Target, DUF86 domain-containing protein: MTSPETSPRLASIFDDIDDAADAGAELIGRGREAWDDDRLLRLAGEAVIGRIADAANRLPDSVKEVIPDVPWDDIRGIRILVDHIYHRIDYDELRETLDTDVPHLRERLRAWRSR
Starting nanobody, numbered sequentially along the chain, as the target is: QVKLEESGGGLVQAGGSLRLSCAASGSIDSLRYMGWFRQAPGKEREFVADITLRSDTTYYADSVKGRFTIYRDNYKNTVYLQMNSLKPEDTAVYYCNAYNGTQDVNYWGQGTQVTVSS

Co-folded model of the target and the binder:
């Protein structure tokens, strides 16, 4: 049974979020010590969040309003962290976002896609 | 089309364990996710856990994290949900779900009852 409520464009946006969330989960899975010791993992984390923020900005507001329990405002706030010119990114906060907010977003979208 | 066959449900005492199985057959090459949802009486169906088939990345609802483990056997196209430290609030019908990303289509199993007595 097809879902008439999901367009090909909307599905593509969800797929982009999923792919980024998967990459974030891999970064978290390497552990806190690896995150703290490896600048490249932290840069990859910035890229993951950037991709999620970009995909979320392509979602219509009407879609965001019908997907419950997603902290859309918090996702947008991470763009501020990434935009700091002089490396003022709070990497502890970034890691927490990847570990909690990103999996939560993916779970809610997955539940929405199951309808 | 895709057919999902679930097994492994039953009655178990609190603190016990069960393993659910879901075997997929048919046109399975385009499946993006396989996983489990559950529905308790009077409640809406809720996400439990799944695997992204391309990457083997796993996701869990907060209520089951640390107690349930999802994994798969690629050779058999079967996904397993190992449920440990079961609680009465885990009582529900558990549904296997598979999602075809190319066609944006969900496939559902018939459901298997899990009942956890106190």
């Amino acid at each position: 049974m097809t879902s008439p409520e999901t367009s090909p464009r909307l599905a593509s946006i969800f797929d982009d979020i999923d792919d980024a969330a998967d990459a974030g989960a891999e970064l978290i899975g390497r552990g806190r010590e690896a995150w703290d010791d490896d600048r490249l993992l932290r840069l990859a984390g910035e890229a993951v969040i950037g991709r999620i923020a970009d995909a979320a900005n392509r979602l219509p507001d009407s879609v965001k309003e019908v997907i419950p329990d997603v902290p859309w405002d918090d996702i947008r706030g991470i763009r501020i962290l990434v935009d700091h010119i002089y490396h003022r990114i709070d990497y502890d906060e970034l890691r927490e976002t990847l570990d909690t907010d990103v999996p939560h977003l993916r779970e809610r979208l997955r539940a929405w896609r199951s309808r | 089309q895709v057919k999902l066959e679930e097994s492994g449900g039953g009655l178990v005492q609190a603190g016990g364990s069960l393993r659910l199985s879901c075997a997929a057959s048919g046109s399975i090459d385009s499946l993006r996710y396989m996983g489990w949802f559950r529905q308790a009486p009077g409640k809406e169906r809720e996400f439990v856990a799944d695997i992204t088939l391309r990457s083997d990345t796993t996701y869990y609802a907060d209520s089951v994290k640390g107690r349930f483990t999802i994994y798969r056997d690629n050779y058999k196209n079967t996904v397993y949900l190992q449920m440990n430290s079961l609680k009465p609030e885990d009582t529900a019908v558990y549904y296997c779900n598979a999602y075809n990303g190319t066609q944006d289509v969900n496939y559902w199993g018939q459901g298997t009852q899990v009942t956890v007595s106190s």

Every structure and every binding outcome described here is computed rather than measured, so each effect is a prediction.

## Trial 1: D50L + T57W + Y59W + D104G

Three of these substitutions fall in CDR2 and one in CDR3. In the starting nanobody, Asp50 forms salt bridges with target Arg106 and Arg110, and Thr57 packs against target Asp22. Tyr59 hydrogen-bonds to the side chain of target Asp22 and to the backbone of target Ala21 and Asp22, and it also packs on target Arg106. Asp104 rests on target Thr6.

Predicted affinity decreases sharply, and the starting nanobody remains the best design so far. The model can no longer place the binder with confidence, so the new side chains have no contacts worth reading. Losing the negative charge that faces two target arginines probably hurts, but four changes arrive together and none can be singled out.

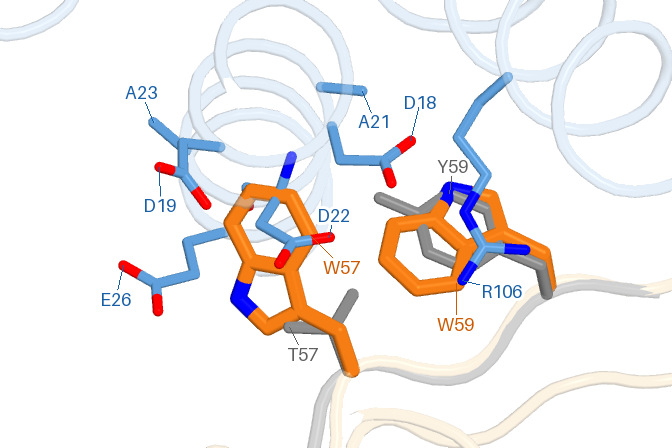
Close-up of Y59W and T57W laid onto the earlier design's pose, with the old side chains gray, the new ones orange and target residues including Asp22, Glu26 and Arg106 blue. The close-ups each come from a single predicted structure, whose polar contacts are dashed; the description keeps to bonds found in a majority of the models.

## Trial 2: R32K + Y59Q

Binder Arg32, in CDR1, forms salt bridges with target Asp15 and Asp19, though it also sits near the like charge of target Arg113. Tyr59 has the same hydrogen bonds and packing as before. Lysine keeps the positive charge at 32, while glutamine keeps polarity at 59 but gives up the aromatic ring.

The result is a large decrease in predicted affinity, and the best design so far is unchanged. No reliable placement emerges for the pair. The missing ring at 59 is a plausible cause, since the charge at 32 is preserved, but this trial doesn't separate the two.

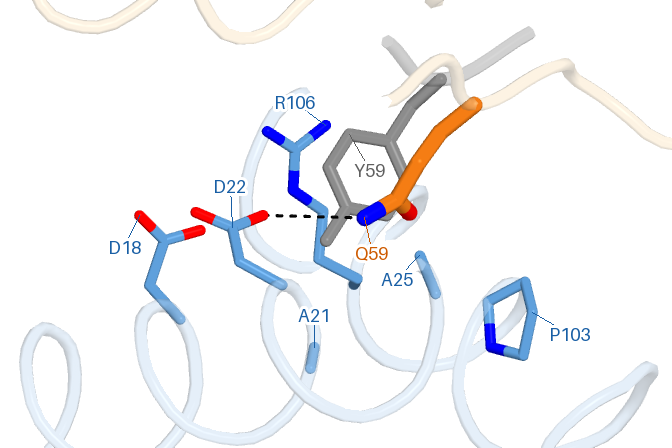
Close-up of Y59Q, with target residues including Ala21, Asp22, Pro103 and Arg106.

## Trial 3: Y33Q + N106Y

Tyr33, in CDR1, hydrogen-bonds to target Asp18 and packs against target Asp18, Arg106 and Arg110. Asn106, in CDR3, hydrogen-bonds to the backbone of target Arg113 and packs on target Ser114. One substitution removes an aromatic ring and the other adds one.

Predicted affinity again decreases by a large margin, so both residues revert. The modelled binding position becomes uncertain, which leaves no new contacts to compare. Glutamine cannot replace the aromatic surface of Tyr33, and tyrosine is much bulkier than Asn106; either could contribute.

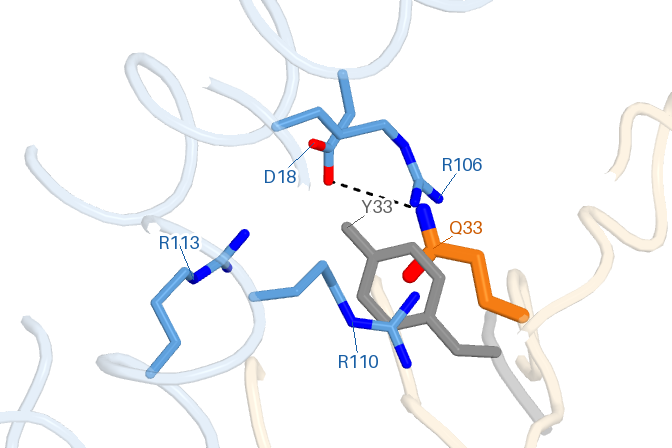
Close-up of Y33Q, with target residues Asp18, Arg106, Arg110 and Arg113.

## Trial 4: Y59M

This single substitution tests Tyr59 by itself. Methionine is hydrophobic and flexible, but it has no hydroxyl with which to replace the hydrogen bonds to target Ala21 and Asp22.

Predicted affinity decreases greatly, and the best design so far stands. Confidence in the binding position is lost too. With nothing else altered, the drop belongs to position 59, and the likeliest reason is the loss of tyrosine's polar group at a spot lined by target Asp22.

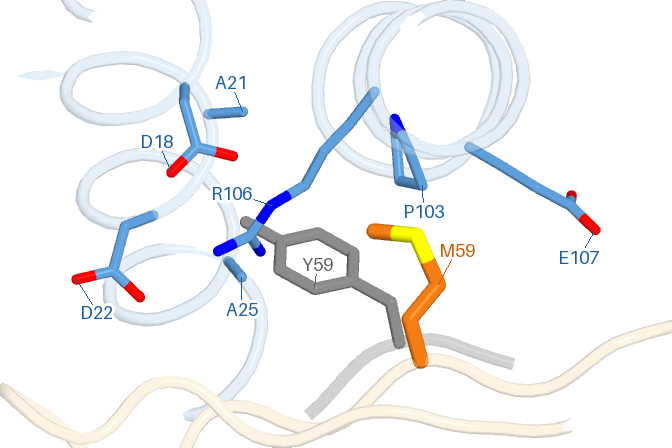
Close-up of Y59M, with target residues including Ala21, Asp22, Pro103 and Arg106.

## Trial 5: T57V + T102S

Thr57 packs against target Asp22, whereas Thr102, in CDR3, makes no steady contact with the target. Valine is close to threonine in size but swaps the hydroxyl for a methyl group; serine is slightly smaller than threonine and still polar.

Here predicted affinity increases, and both substitutions carry forward into a new best design so far. Val57 now packs on target Glu26, and Ser102 still has no steady contact. Elsewhere, binder Arg32 gains a salt bridge with target Asp22 and Asn106 gains a hydrogen bond to target Arg110, while Tyr33 gives up its hydrogen bond to target Asp18. The extra polar contacts may explain the gain, though the two substitutions cannot be told apart.

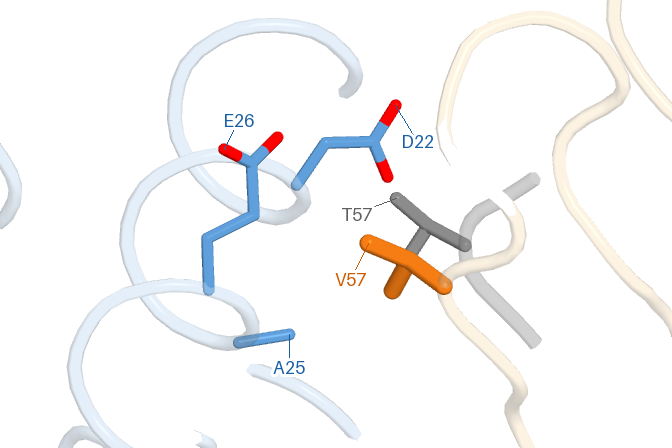
Close-up of T57V, with target residues Asp22, Ala25 and Glu26.

## Trial 6: D50Y + S55T

Asp50 still bridges target Arg106 and Arg110. Ser55, also in CDR2, only grazes target Glu26. Tyrosine at 50 is large and uncharged; threonine at 55 adds a single methyl group.

Predicted affinity decreases markedly, and neither substitution is kept. The model offers no dependable position for this variant. Replacing a negative charge that faces two arginines is the more obvious liability, although the change at 55 cannot be cleared.

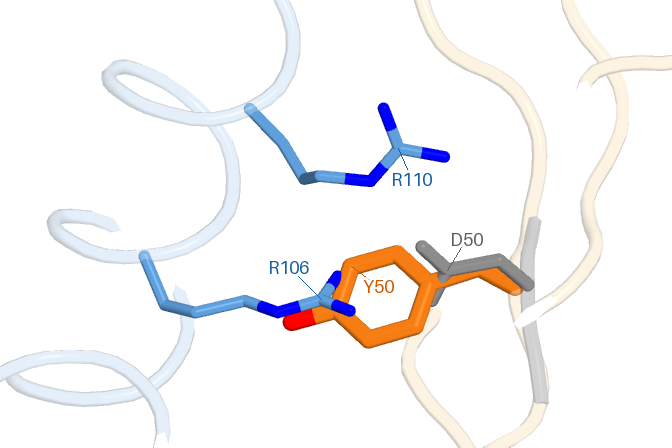
Close-up of D50Y laid onto the earlier design's pose, with target residues Arg106 and Arg110.

## Trial 7: Y59I

In the best design so far, Tyr59 keeps its hydrogen bonds to target Asp22 and to the backbone of target Ala21 and Asp22, and it packs on target Pro103 and Arg106. Isoleucine can offer hydrophobic packing but no hydrogen bond from its side chain.

Predicted affinity decreases, less drastically than with methionine, and Tyr59 stays. This time the pose holds well enough to read: Ile59 still packs on target Pro103 and Arg106, but every hydrogen bond is gone. Packing alone therefore seems insufficient here.

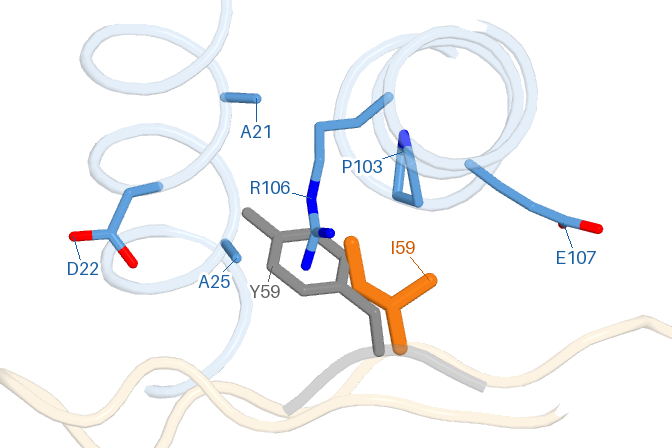
Close-up of Y59I, with target residues including Ala21, Asp22, Pro103 and Arg106.

## Trial 8: Y59E + N106Q

Tyr59 is as just described. Asn106 now hydrogen-bonds to target Arg110 as well as to the backbone of target Arg113, and it packs on target Ser114. Glutamate brings a negative charge to 59, and glutamine lengthens the side chain at 106 while keeping its amide.

A steep decrease in predicted affinity follows, and the best design so far does not change. The binder's position is no longer modelled with confidence. A negative charge beside target Asp22 should be repelled, which is a reasonable suspicion but not an isolated effect.

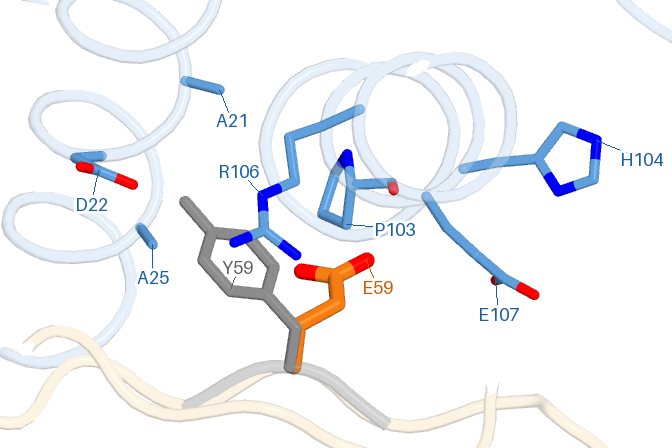
Close-up of Y59E laid onto the earlier design's pose, with target residues including Asp22, Pro103 and Arg106.

## Trial 9: R32Y + Y33E

Arg32 now bridges target Asp15, Asp19 and Asp22 and packs on target Asp18. Its neighbor Tyr33 hydrogen-bonds to target Asp22 and packs on target Asp18, Arg106 and Arg110. The pair of substitutions removes a positive charge and adds a negative one.

Predicted affinity decreases heavily, and both original residues remain. No trustworthy pose results. The shift toward negative charge suits this aspartate-rich patch poorly, which probably accounts for at least part of the loss.

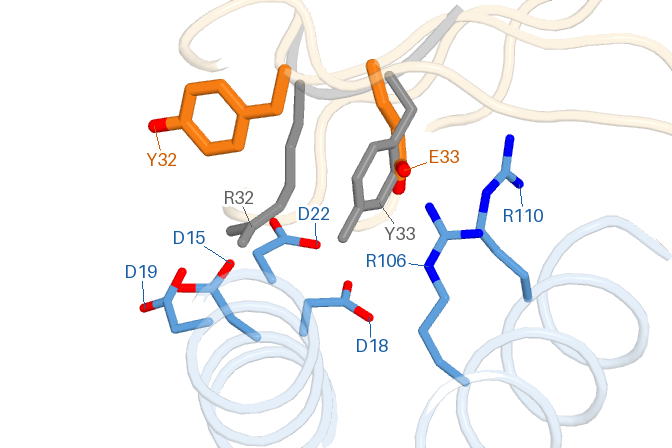
Close-up of Y33E and R32Y laid onto the earlier design's pose, with target residues including Asp15, Asp19, Asp22 and Arg106.

## Trial 10: Y59M + Y99E

Methionine returns at 59, now in the improved background, where Tyr59 has the same contacts as in trial 7. Alongside it, Tyr99 in CDR3, which packs on target Arg110 and hydrogen-bonds to target Arg113, becomes glutamate.

Predicted affinity decreases strongly, and the best design so far is retained. The pose is again unreliable. Methionine at 59 already did badly alone, so this trial says little about whether glutamate's charge could suit the arginines near 99.

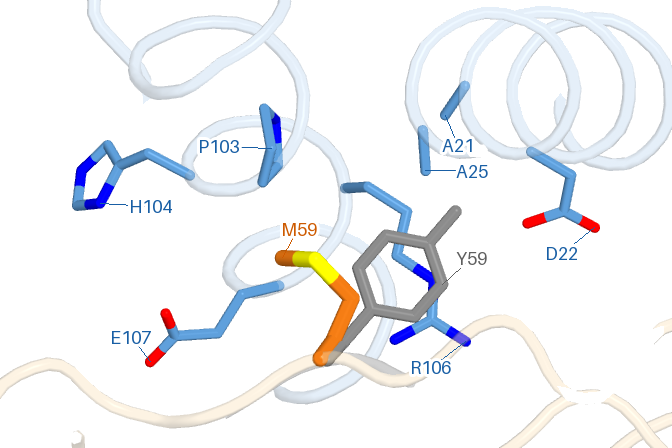
Close-up of Y59M laid onto the earlier design's pose, with target residues including Ala21, Asp22, Pro103 and Arg106.

## Trial 11: R32Y

Now the CDR1 arginine changes by itself. Its salt bridges to target Asp15, Asp19 and Asp22 and its packing on target Asp18 are all at stake.

Predicted affinity decreases by a large amount, so Arg32 is kept. Tyr32 makes only slight contact with target Asp15. Losses spread further: Tyr99 no longer packs on target Arg110, Asp104 loses a salt bridge with target Arg113, and Asn106 loses its hydrogen bond to target Arg110. Val57 does gain packing on target Asp22. An uncharged ring probably cannot stand in for a positive charge among these aspartates.

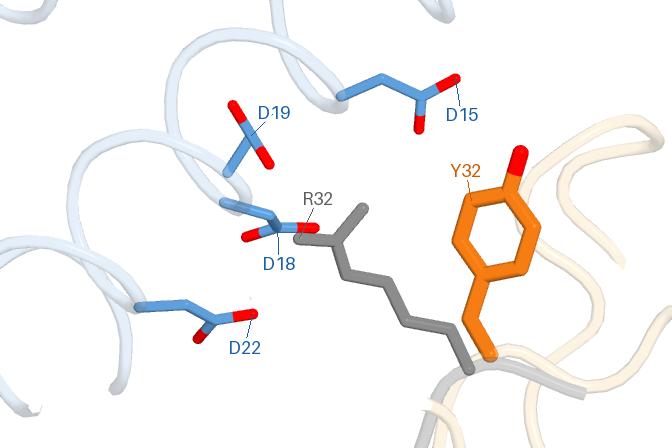
Close-up of R32Y, with target residues Asp15, Asp18, Asp19 and Asp22.

## Trial 12: R32H + N106R

Arg32 has the same contacts as in trial 11, and Asn106 hydrogen-bonds to target Arg110 and to the backbone of target Arg113 while packing on target Ser114. Histidine is smaller than arginine and often uncharged; arginine at 106 adds a positive charge.

The outcome is another large decrease in predicted affinity, with nothing carried forward. The variant has no confidently modelled position. New positive charge near target Arg110 and Arg113 is a likely problem, but the weaker charge at 32 may matter equally.

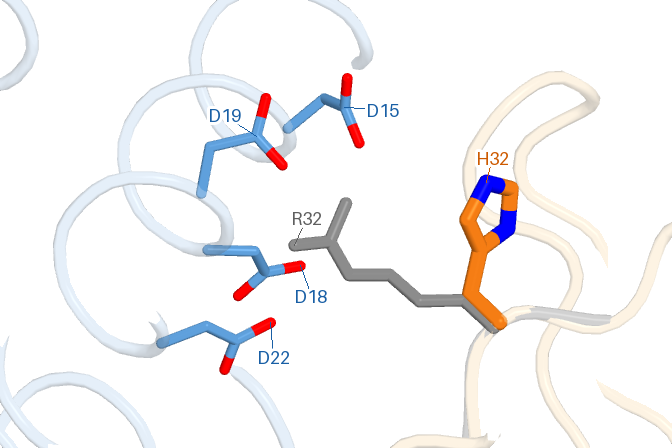
Close-up of R32H laid onto the earlier design's pose, with target residues Asp15, Asp18, Asp19 and Asp22.

## Trial 13: S55L

Ser55 lies at the edge of the interface, with only a light touch on target Glu26. Leucine is larger and hydrophobic.

Predicted affinity decreases strongly, and serine stays. Leu55 has no more contact with target Glu26 than serine had. The differences lie elsewhere: Arg32 loses its salt bridge with target Asp15, Tyr33 its packing on target Asp18, and Tyr99 its packing on target Arg110, while Phe47 gains packing on target Arg110. The contacts don't show why a change at 55 reaches so far.

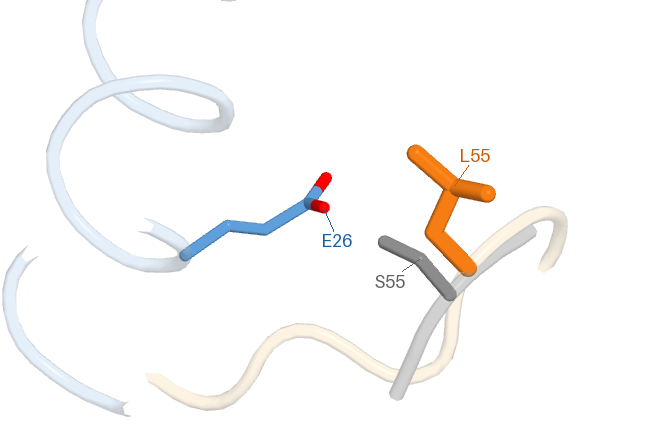
Close-up of S55L, with target residue Glu26.

## Trial 14: V57F

Val57 packs on target Glu26. Phenylalanine keeps the hydrophobic character but is considerably larger.

Predicted affinity decreases, and valine remains in the best design so far. Phe57 actually touches more of the target, packing on Asp22, Ala25 and Glu26, and Tyr33 regains a hydrogen bond to target Asp18. Against that, Arg32 loses its bridge with target Asp22 and comes close to the like charge of target Arg113, Asp104 loses its bridge with that same arginine, and Tyr99 no longer packs on target Arg110. The added local packing probably costs more in charge pairing than it returns.

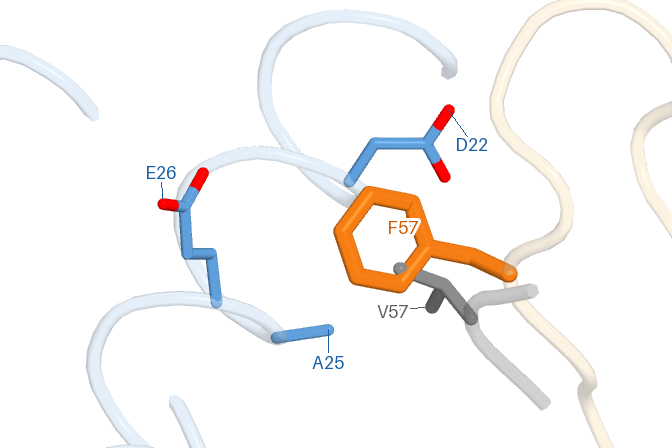
Close-up of V57F, with target residues Asp22, Ala25 and Glu26.

## Trial 15: R32V + D50E

Both substitutions fall on charged residues: Arg32, bound to the target's aspartates, and Asp50, bridged to target Arg106 and Arg110. Valine removes its charge, whereas glutamate keeps its charge on a longer side chain.

Predicted affinity decreases severely, and both residues revert. The model loses its grip on the binding position. The loss of positive charge at 32 is the simplest explanation, leaving the effect of glutamate at 50 unresolved.

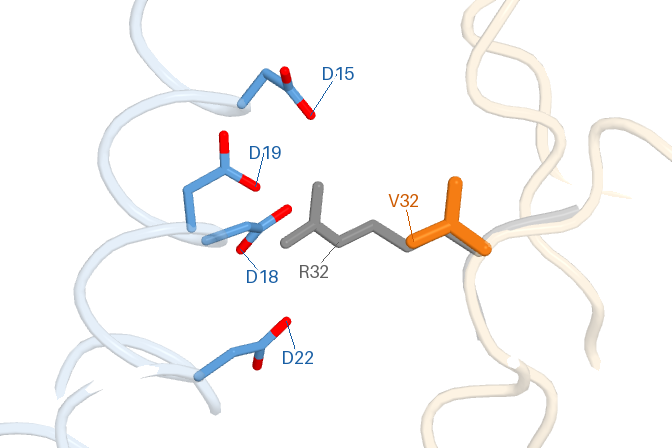
Close-up of R32V laid onto the earlier design's pose, with target residues Asp15, Asp18, Asp19 and Asp22.

## Trial 16: T52N

Thr52, in CDR2, makes only marginal contact with target Asp22. Asparagine replaces its small hydroxyl-bearing side chain with an amide.

Predicted affinity increases, and T52N joins T57V and T102S in the best design so far. Asn52 now hydrogen-bonds to target Asp22. As the only substitution, it earns the credit, and the new polar contact is the likely reason.

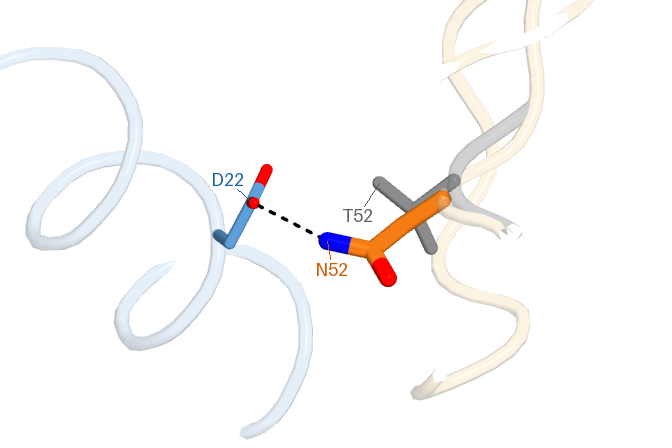
Close-up of T52N, with target residue Asp22.

## Trial 17: R32K + Q103T

Arg32 bridges target Asp15, Asp19 and Asp22 and packs on target Asp18 and Asp19. Gln103, in CDR3, has faint contact with target Ala11. Lysine preserves the charge at 32, and threonine shortens the side chain at 103.

Predicted affinity is essentially unchanged, so neither substitution is adopted. Lys32 keeps the bridges to target Asp15 and Asp19 but not the one to Asp22; Thr103 has no steady contact, and Tyr99 stops packing on target Arg113. Retaining the positive charge probably cushions these losses.

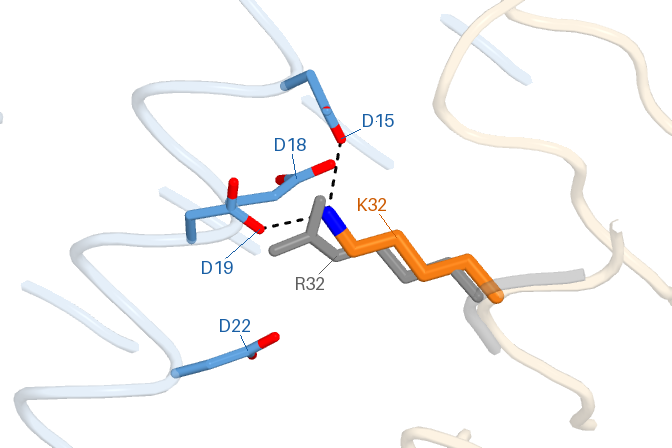
Close-up of R32K, with target residues Asp15, Asp18, Asp19 and Asp22.

## Trial 18: R32N + S55T + V57T + Y99E

Arg32 has the contacts listed in trial 17, Ser55 just brushes target Glu26, and Val57 packs on target Ala25 and Glu26. Tyr99 packs on target Arg110 and Arg113 and hydrogen-bonds to the latter. All four change at once.

Predicted affinity decreases drastically, and the best design so far survives intact. No confident placement is found. Asparagine lacks the charge that pairs with the target's aspartates, a probable contributor among four inseparable changes.

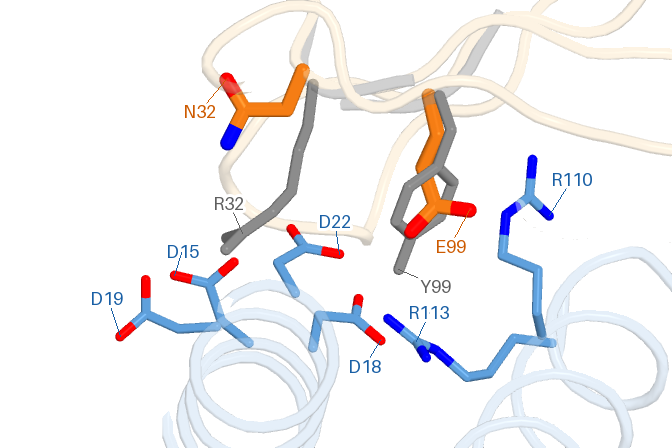
Close-up of R32N and Y99E laid onto the earlier design's pose, with target residues including Asp15, Asp19, Asp22, Arg110 and Arg113.

## Trial 19: I28T + R32K + D56G + N100T

Only Arg32 among these residues has steady contact with the target, and its contacts are those of trial 17. Ile28 in CDR1, Asp56 in CDR2 and Asn100 in CDR3 have none.

Predicted affinity increases, and all four substitutions carry forward. Lys32 retains its bridges to target Asp15 and Asp19, while the other three new residues still make no steady contact. Tyr59 gains packing on target Ala21, and Ser102 on target Asp15. Yet Asp50 loses its bridge to target Arg110, Glu44 its bridge to target Arg115, and Tyr99 its packing on target Arg113. The contacts alone don't explain the gain, and no single substitution can claim it.

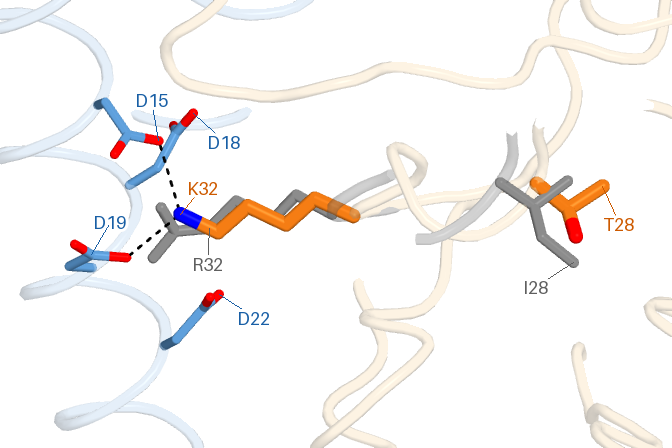
Close-up of R32K and I28T, with target residues Asp15, Asp18, Asp19 and Asp22.

The design from trial 19 is the overall best, with a large predicted increase in affinity over the starting nanobody. It carries I28T, R32K, T52N, D56G, T57V, N100T and T102S: QVKLEESGGGLVQAGGSLRLSCAASGSTDSLKYMGWFRQAPGKEREFVADINLRSGVTYYADSVKGRFTIYRDNYKNTVYLQMNSLKPEDTAVYYCNAYTGSQDVNYWGQGTQVTVSS

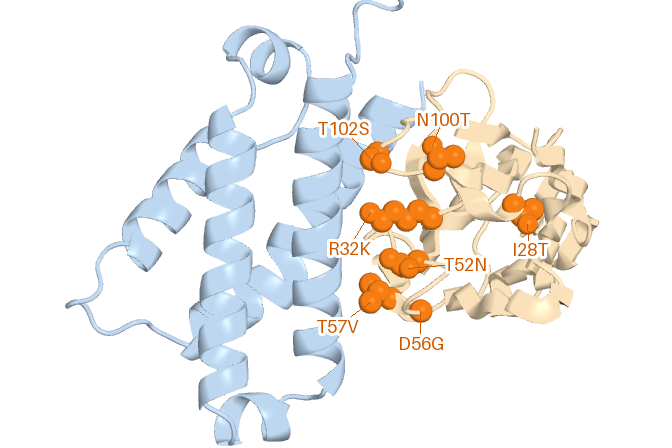
The whole final complex, with the target pale blue, the binder pale orange and the side chains that differ from the start shown as orange spheres.

## What this target wants from a binder

The predictions favor a binder that matches two kinds of charge on the target: aspartates at 15, 18, 19 and 22, and arginines at 106, 110 and 113.

Facing the aspartates, binder position 32 favors a positive side chain. Arginine and lysine both serve, while tyrosine alone causes a large predicted loss; histidine, valine and asparagine fail only in combinations. Position 52 favors asparagine, whose benefit is isolated. Position 59 favors tyrosine, which combines packing with hydrogen bonds. Methionine and isoleucine each lose predicted affinity alone, and no replacement tried there succeeds.

Facing the arginines, aspartate at 50 looks worth keeping, though its replacements were only tested alongside other changes. The same caution applies to the tyrosines at 33 and 99 and to Asn106, all of which make contacts that no tested combination improves upon.

At the CDR2 edge, position 57 favors compact valine, which arrived together with T102S; phenylalanine there is predicted to be worse despite touching more of the target. Position 55 favors small serine over leucine. Overall, the predictions advise against removing the positive charge at 32, trading Tyr59 for a purely hydrophobic side chain, or adding bulk at 55 and 57 in the hope that more surface means tighter binding.